# Substitutions in a minibinder against ribosome-binding factor A

The starting design was an 89-residue minibinder that used three helices to contact ribosome-binding factor A from Spirochaetota.

Target sequence: MSIREERIKKSIEKEVMNLIVNGSIKDPRVPNLLTITKVTLSKDKHYSHIYITLTGTEQAKELAVKGLNNAKGFIQLNLADKLQLRYTPKIEFRLDKFEDKAELVDELLKQISDELHNGAIKSDE

Starting binder sequence: SKDMRLFNWLLYIVAQLALGIVREYFEDPHSKLHKYNIAHAKEVMKMFEKQAKKVEKQAKERGDKKMLKEIKEGKEKYEIAKRVILGLE

The two are predicted to dock like this:
């Protein structure tokens, strides 16, 4: 997994969330509160799947995915503008399936610790 | 069990939001995204705490010591994430 690949995934996540937070996605099926849990990038970097979840009924989750995919052309244009990549990956939203995530929590806590450490170092300088 | 999967899923989401909160805090702690992440995390924290009580009651009624240990470990991880969320508010 390359540093460039991880940077692209983080940038996609941040820019999609900014569009949601700013109310730029007008589809009423897209809820106020949702979480991006995973962004994948194909080997050729032409395709990206964006996994989402939210608290609510399975119907609400399915509608949210449909609403986001209905808006993917708009989202794609905004990503292309913001990321200024040679290839902006074609995106598709998918529902993060409900399953046991206990093992992933330890990985997330380690990442949180690392990010706090890096941020604290910058503050001391 | 289905209820333990929800317990672990909610913990996973709280941890995901905590990570996003940390990252955005060091970029722009006053951004709309930071405020959004904090508000969202607080909602999920309420759901986690409710679910934690539910599964703990079930485990005690069943005498399931393995489940109680798993819940205790999950709650400890939750408290780490909670402190981060509230500390960067």
């Amino acid at each position: 997994m390359s540093i460039r690949e991880e940077r692209i995934k983080k940038s996609i996540e941040k820019e999609v969330m900014n569009l949601i937070v700013n109310g730029s996605i007008k589809d009423p099926r897209v809820p106020n509160l949702l979480t991006i849990t995973k962004v994948t990038l194909s080997k050729d970097k032409h395709y990206s799947h964006i996994y989402i979840t939210l608290t609510g009924t399975e119907q609400a989750k399915e509608l949210a995915v449909k609403g986001l995919n209905n808006a993917k052309g708009f989202i794609q244009l905004n990503l292309a503008d913001k990321l200024q990549l040679r290839y902006t990956p074609k995106i598709e939203f998918r529902l993060d399936k409900f399953e046991d995530k206990a093992e992933l929590v330890d990985e997330l806590l380690k990442q949180i610790s690392d990010e706090l450490h890096n941020g604290a170092i910058k503050s001391d300088e | 069990s289905k209820d333990m999967r929800l317990f672990n899923w909610l913990l996973y989401i709280v941890a995901q939001l905590a990570l996003g909160i940390v990252r955005e805090y060091f970029e722009d702690p006053h951004s709309k995204l930071h405020k959004y992440n904090i508000a969202h995390a607080k909602e999920v924290m309420k759901m986690f705490e409710k679910q934690a009580k539910k599964v703990e009651k079930q485990a005690k009624e069943r005498g399931d010591k393995k489940m109680l240990k798993e819940i205790k470990e999950g709650k400890e991880k939750y408290e780490i994430a909670k402190r981060v969320i509230l500390g960067l508010e």

Every structure and binding effect described here was predicted by computation, not measured.

Helix 1 of the binder supplied most of the interface. Its W9 and Y12 lay among target T37, T53, D96, F98 and L104, while its L11, A15, L19, V22 and F26 followed the target's C-terminal helix from V105 to G119. Binder R23 paired with target E115, and binder E24 and E27 with target K14. From helix 2, Y36 and H40 met the target's N32 to T35 stretch, and from helix 3, K77, I80 and V84 added contacts with the target's C-terminal helix. Each new design was made from, and compared with, the best so far, called the baseline.

1. G20→K was expected to enhance affinity. Glycine had made no lasting contact from this point on helix 1, whereas lysine formed a salt bridge with target E13 and a hydrogen bond to the backbone of target I36. A long side chain ending in a positive charge can serve both partners, which probably accounted for the gain. Binder W9 also picked up target L54 and T55. This design became the baseline.

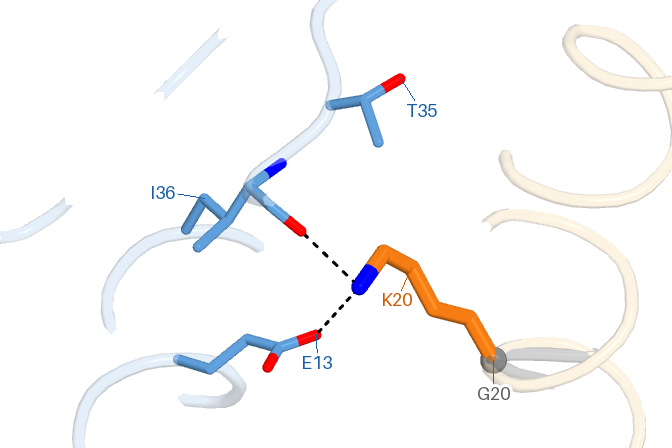
G20→K beside target E13, T35 and I36, with the old residue in gray, the new one in orange and the target's residues in blue. Here and below, any dashes link polar atoms that lie close in one sampled model; the text goes by what most predictions agree on, which may be fewer bonds.

2. With K20→I, affinity was expected to fall sharply. Isoleucine only grazed target E13, T35 and I36, and its hydrocarbon side chain could replace neither of the lysine's polar bonds. Nearby, binder R23 lost its hydrogen bond to target Q111, and binder E24 its salt bridge to target K14. A hydrophobic residue seemed poorly suited to this charged patch, and K20 stayed.

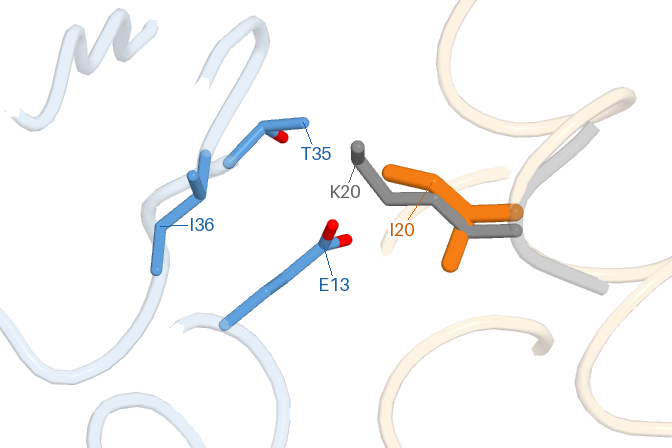
K20→I, shown with target E13, T35 and I36.

3. H40→R was expected to reduce affinity greatly. On helix 2, histidine had rested against target loop residues L33 and L34, and arginine traded that packing for a hydrogen bond to target T35. Binder W9 left target L54 and T55, and binder Y12 lost its hydrogen bond to target D96, although helix 1 gained other contacts with target D96 and F98. The longer side chain may have disturbed the fit beyond its own site.

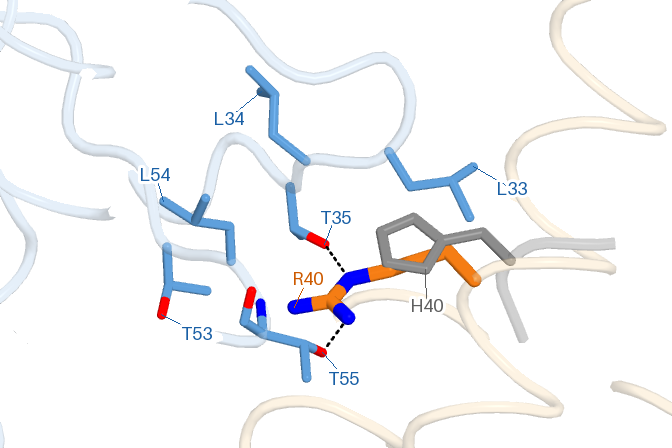
H40→R near target L33 to T35 and T53 to T55.

4. Reduced affinity was expected from K20→D. Aspartate gave up the lysine's salt bridge and backbone hydrogen bond and set a negative charge close to target E13. Binder Q16 also lost its hydrogen bond to the backbone of target T37. Repulsion may have contributed, but uncharged isoleucine had fared worse still, so losing the lysine's bonds was the likelier common cause.

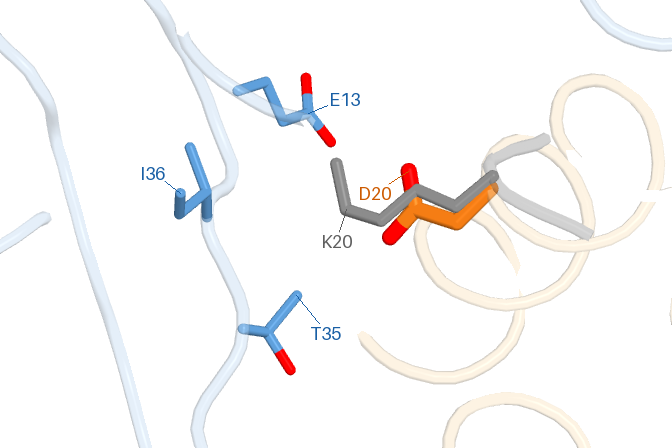
K20→D alongside target E13, T35 and I36.

5. The substitution H40→F was expected to cause a large reduction in affinity. Phenylalanine made no persistent contact with the target, the binder shifted its position, and binder W9 came away from target T53, L54 and T55. An aromatic ring alone evidently could not stand in for histidine, perhaps because this one is larger and has no polar atoms to offer the neighboring loop backbone.

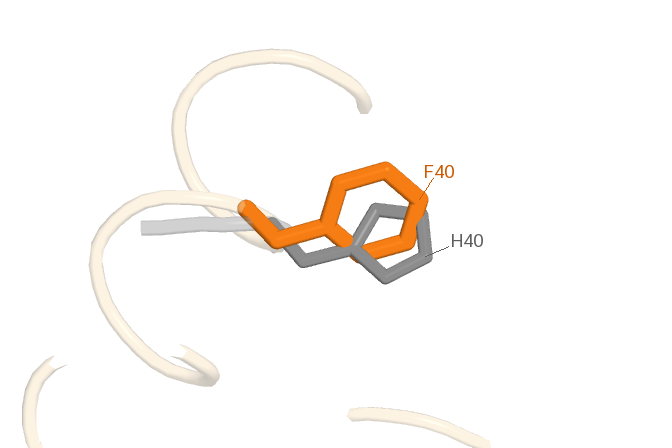
H40→F, with the previous binder superimposed on the new pose.

6. M47→Q was expected to enhance affinity. Methionine and glutamine both lay against target T55 from helix 2, so the contacts did not explain the difference. An amide may suit the surroundings of a polar loop residue better than a thioether does, but no new hydrogen bond appeared. Q47 joined K20 in the baseline.

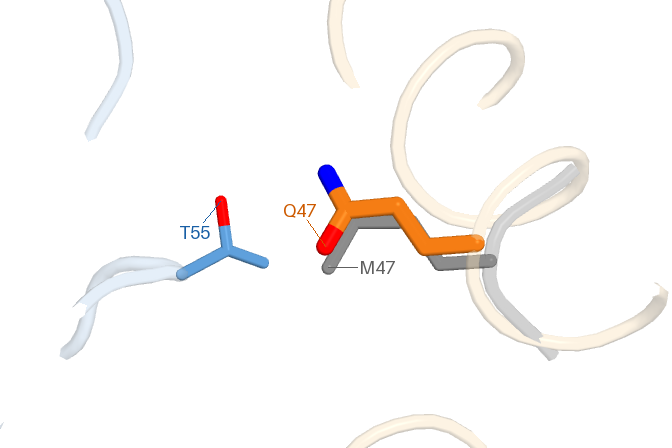
M47→Q next to target T55.

7. For K32→R, affinity was expected to stay about the same. The lysine on helix 2 had only brushed target V21 and N22, while arginine lay against N22 and hydrogen-bonded to it. Binder R5 also gained a salt bridge with target D100. These additions brought no clear benefit, possibly because polar groups give up favorable contacts with water to form such bonds. The baseline kept K32.

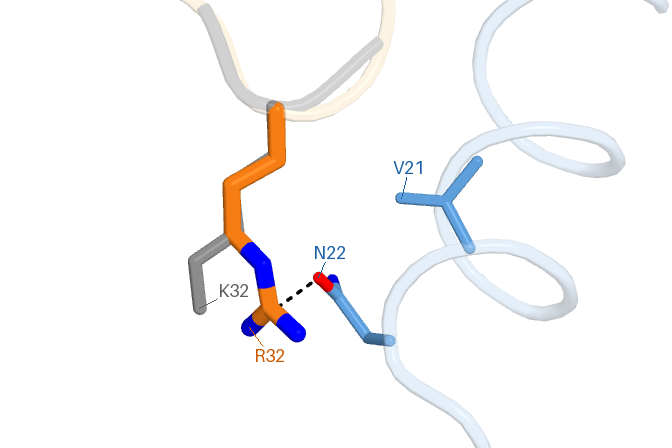
K32→R with target V21 and N22.

8. E27→R was expected to reduce affinity substantially. In the baseline, this helix 1 glutamate only lightly touched target K14, but their charges were complementary. Arginine pressed against the same lysine and brought like charges together, a plausible source of the penalty. Farther away, binder N8 lost target D100, and binder W9 exchanged target L54 for D96 and K101. E27 was retained.

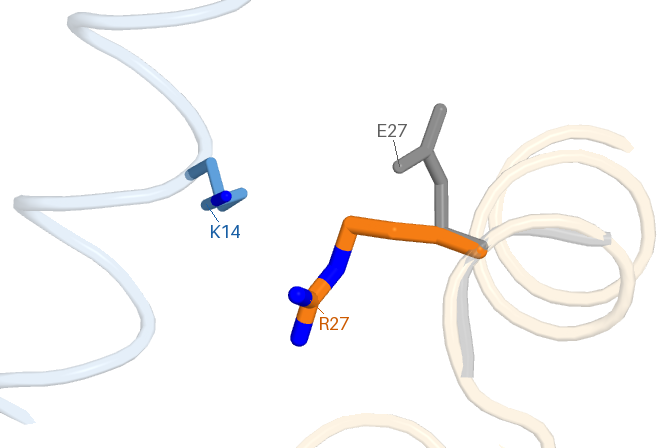
E27→R beside target K14.

9. A steep reduction in affinity was expected for Y12→R. The helix 1 tyrosine had hydrogen-bonded to target D96 while nestling against target F98, L104 and L108. Arginine made a salt bridge with D96 and a hydrogen bond to the backbone of target K97, but kept only L104 among those hydrophobic partners. The new polar bonds apparently could not make up for the ring's packing, and the design was set aside.

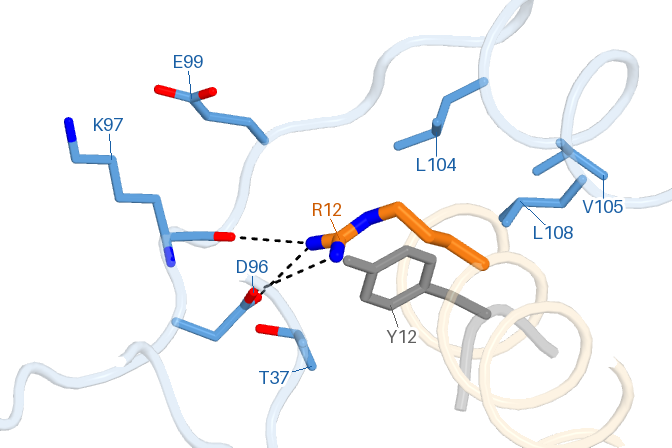
Y12→R among target T37, D96, K97, L104 and L108.

10. N8→V + Y12→K was expected to reduce affinity by a wide margin. Valine lacked the amide with which binder N8 had hydrogen-bonded to target D100, and merely skimmed target D100 to A102. Lysine at position 12 kept target L104 but lost D96, F98 and L108. The result resembled the previous loss of tyrosine, although the cost could not be divided between the two substitutions. Neither was kept.

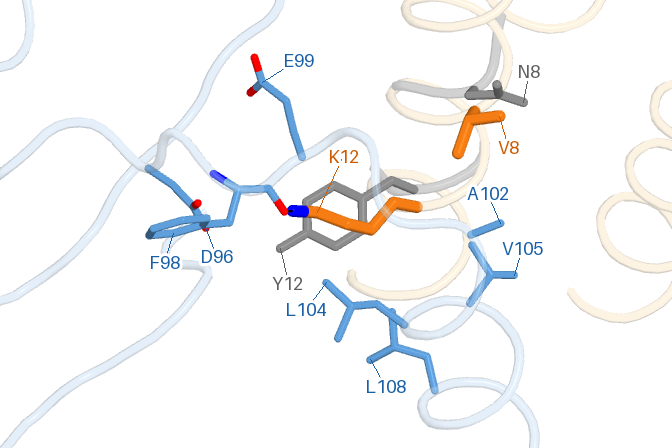
N8→V + Y12→K with target D96, F98, A102, L104 and L108.

11. H40→N was expected to leave affinity essentially unchanged. Asparagine stayed against target L33 and formed hydrogen bonds to target T35 and the backbone of target L34, while binder L17 gained contact with T35. Unlike arginine or phenylalanine, this compact polar residue remained engaged with the loop, which may be why it was tolerated. With no clear advantage to the change, the baseline kept H40.

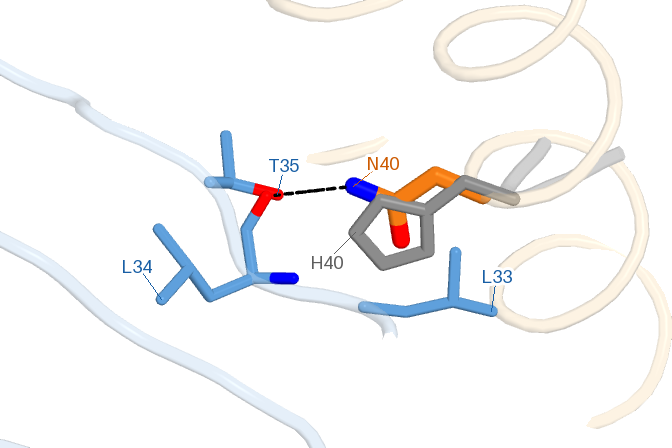
H40→N beside target L33, L34 and T35.

12. Together, W9→Y + K20→G were expected to reduce affinity. Tryptophan had contacted target L54, T55, K61 and F98. Tyrosine kept F98, lay against target T53 and K101, and hydrogen-bonded to target T53 and D96. Meanwhile, glycine removed the bonds to target E13 and I36. Since that reversed the favorable substitution in design 1, it could have accounted for the loss, leaving the tyrosine's own effect unknown. The baseline was unchanged.

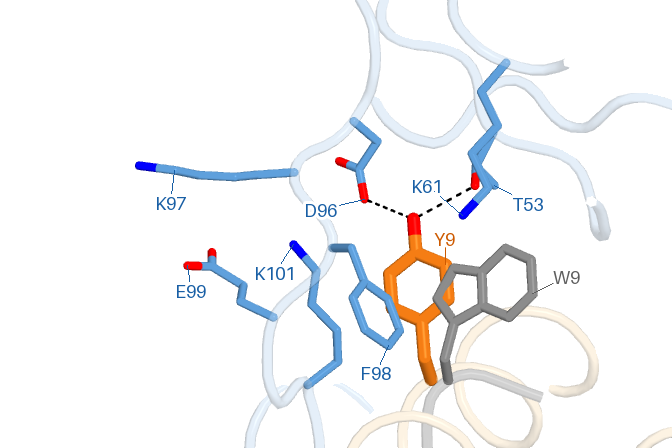
W9→Y among target T53, K61, D96, F98 and K101.

13. Affinity was expected to decline with H40→T. Threonine made only glancing contact with target L33, L34 and T35, and binder Y12 lost both its hydrogen bond to target D96 and its packing with target F98. Set beside asparagine, this suggested that polarity was not sufficient at position 40. The short, branched threonine probably lacked the reach to engage the loop.

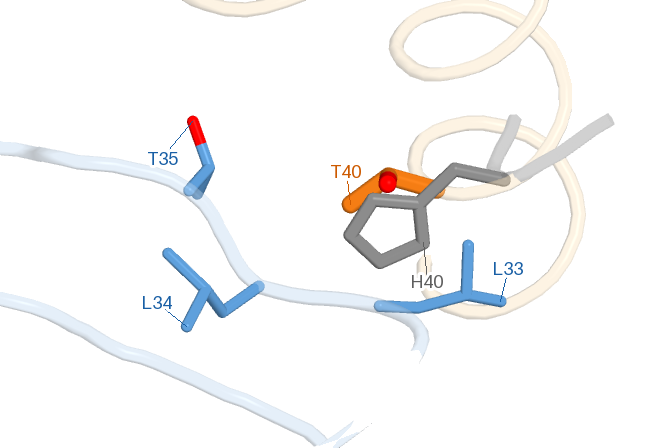
H40→T, shown with target L33, L34 and T35.

14. Q16→A was expected to reduce affinity. From the middle of helix 1, glutamine had spanned T37 on a target strand and L108 on the target's C-terminal helix. Alanine lost the first and scarcely reached the second. Its methyl group probably left space unfilled between the two, and a new contact from binder H40 to target T35 did not offset the loss. The baseline kept Q16.

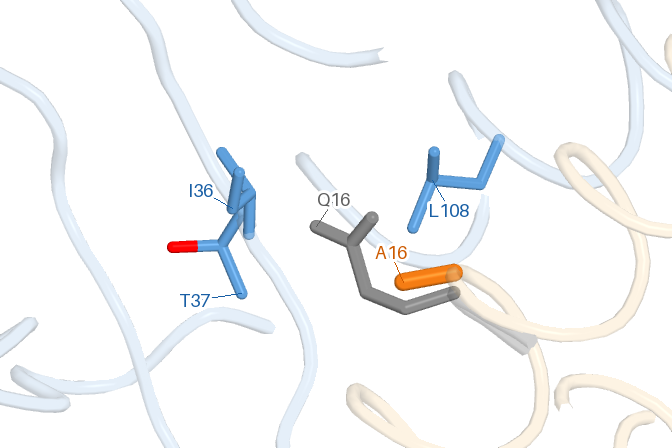
Q16→A near target I36, T37 and L108.

15. The pair Q16→D + K20→R was expected to reduce affinity severely. Arginine preserved the salt bridge to target E13 and the hydrogen bond to the target I36 backbone, and added packing with target T35. The shorter aspartate, however, hardly met target T37 and L108. Binder N8 also lost target D100, and binder W9 lost target L54. The contacts pointed toward position 16, but neither substitution was tried alone, and both were dropped.

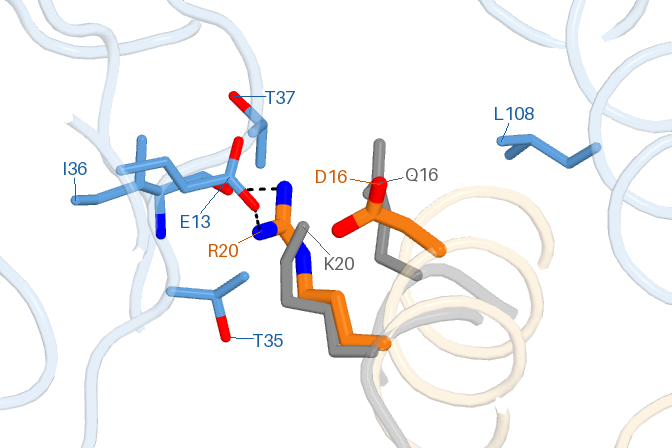
Q16→D + K20→R with target E13, T35, I36, T37 and L108.

16. W9→F + Q16→H was expected to enhance affinity. Phenylalanine retained the tryptophan's contacts with target L54, T55, K61 and F98 and added target T53. Histidine spanned target T37 and L108 as glutamine had, and binder R5 gained contact with target D100. The smaller ring at position 9 may have seated better, or the ring at 16 may have filled its space better, but the two effects were not separated. Both substitutions entered the baseline.

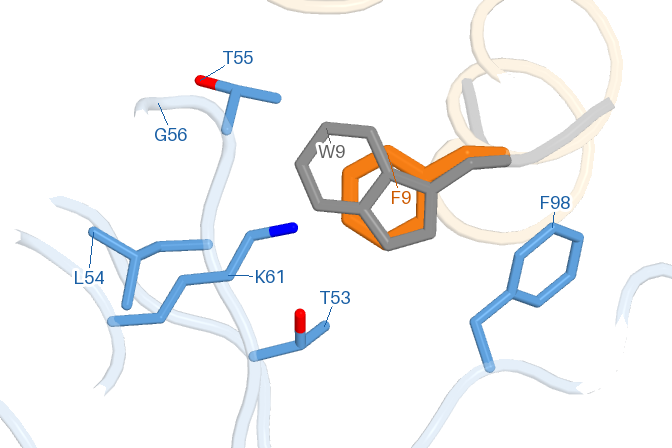
W9→F among target T53, L54, T55, G56, K61 and F98.

Design 16 was the best overall, carrying W9→F + Q16→H + G20→K + M47→Q. It was expected to have much greater affinity than the starting design, and its interface was predicted with confidence.

Final binder sequence: SKDMRLFNFLLYIVAHLALKIVREYFEDPHSKLHKYNIAHAKEVMKQFEKQAKKVEKQAKERGDKKMLKEIKEGKEKYEIAKRVILGLE

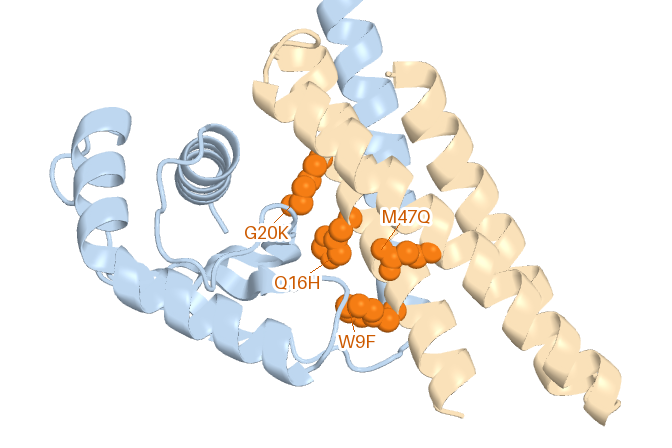
The whole final complex, with the target in pale blue, the binder in pale orange and the side chains that differ from the start as orange spheres.

Against this target, the predictions favored a binder whose first helix combined aromatic packing at one end with complementary charges at the other. Binder Y12 offered a ring for target F98, L104 and L108 and a hydroxyl for target D96, and both designs with a positive residue there fared much worse. Binder F9, against target T53 to T55 and F98, was favored together with H16, and position 16 appeared to need enough bulk to reach both target T37 and L108. Farther along, the predictions preferred lysine at binder position 20, facing target E13 and the I36 backbone, over glycine, isoleucine or aspartate. At binder position 27, beside target K14, they strongly preferred glutamate to arginine.

On helix 2, the predictions favored a medium-sized polar residue, histidine or asparagine, at position 40 against the target's L33 and L34, and counted against arginine, phenylalanine and threonine. Glutamine was preferred to methionine at binder position 47. Binder Y36 and the hydrophobic residues lining the target's C-terminal helix made the same contacts in the starting and final designs but were never varied. Across the substitutions, the predictions disfavored trading established packing for a new hydrogen bond or salt bridge, and favored designs that kept the packing while matching the target's local charge.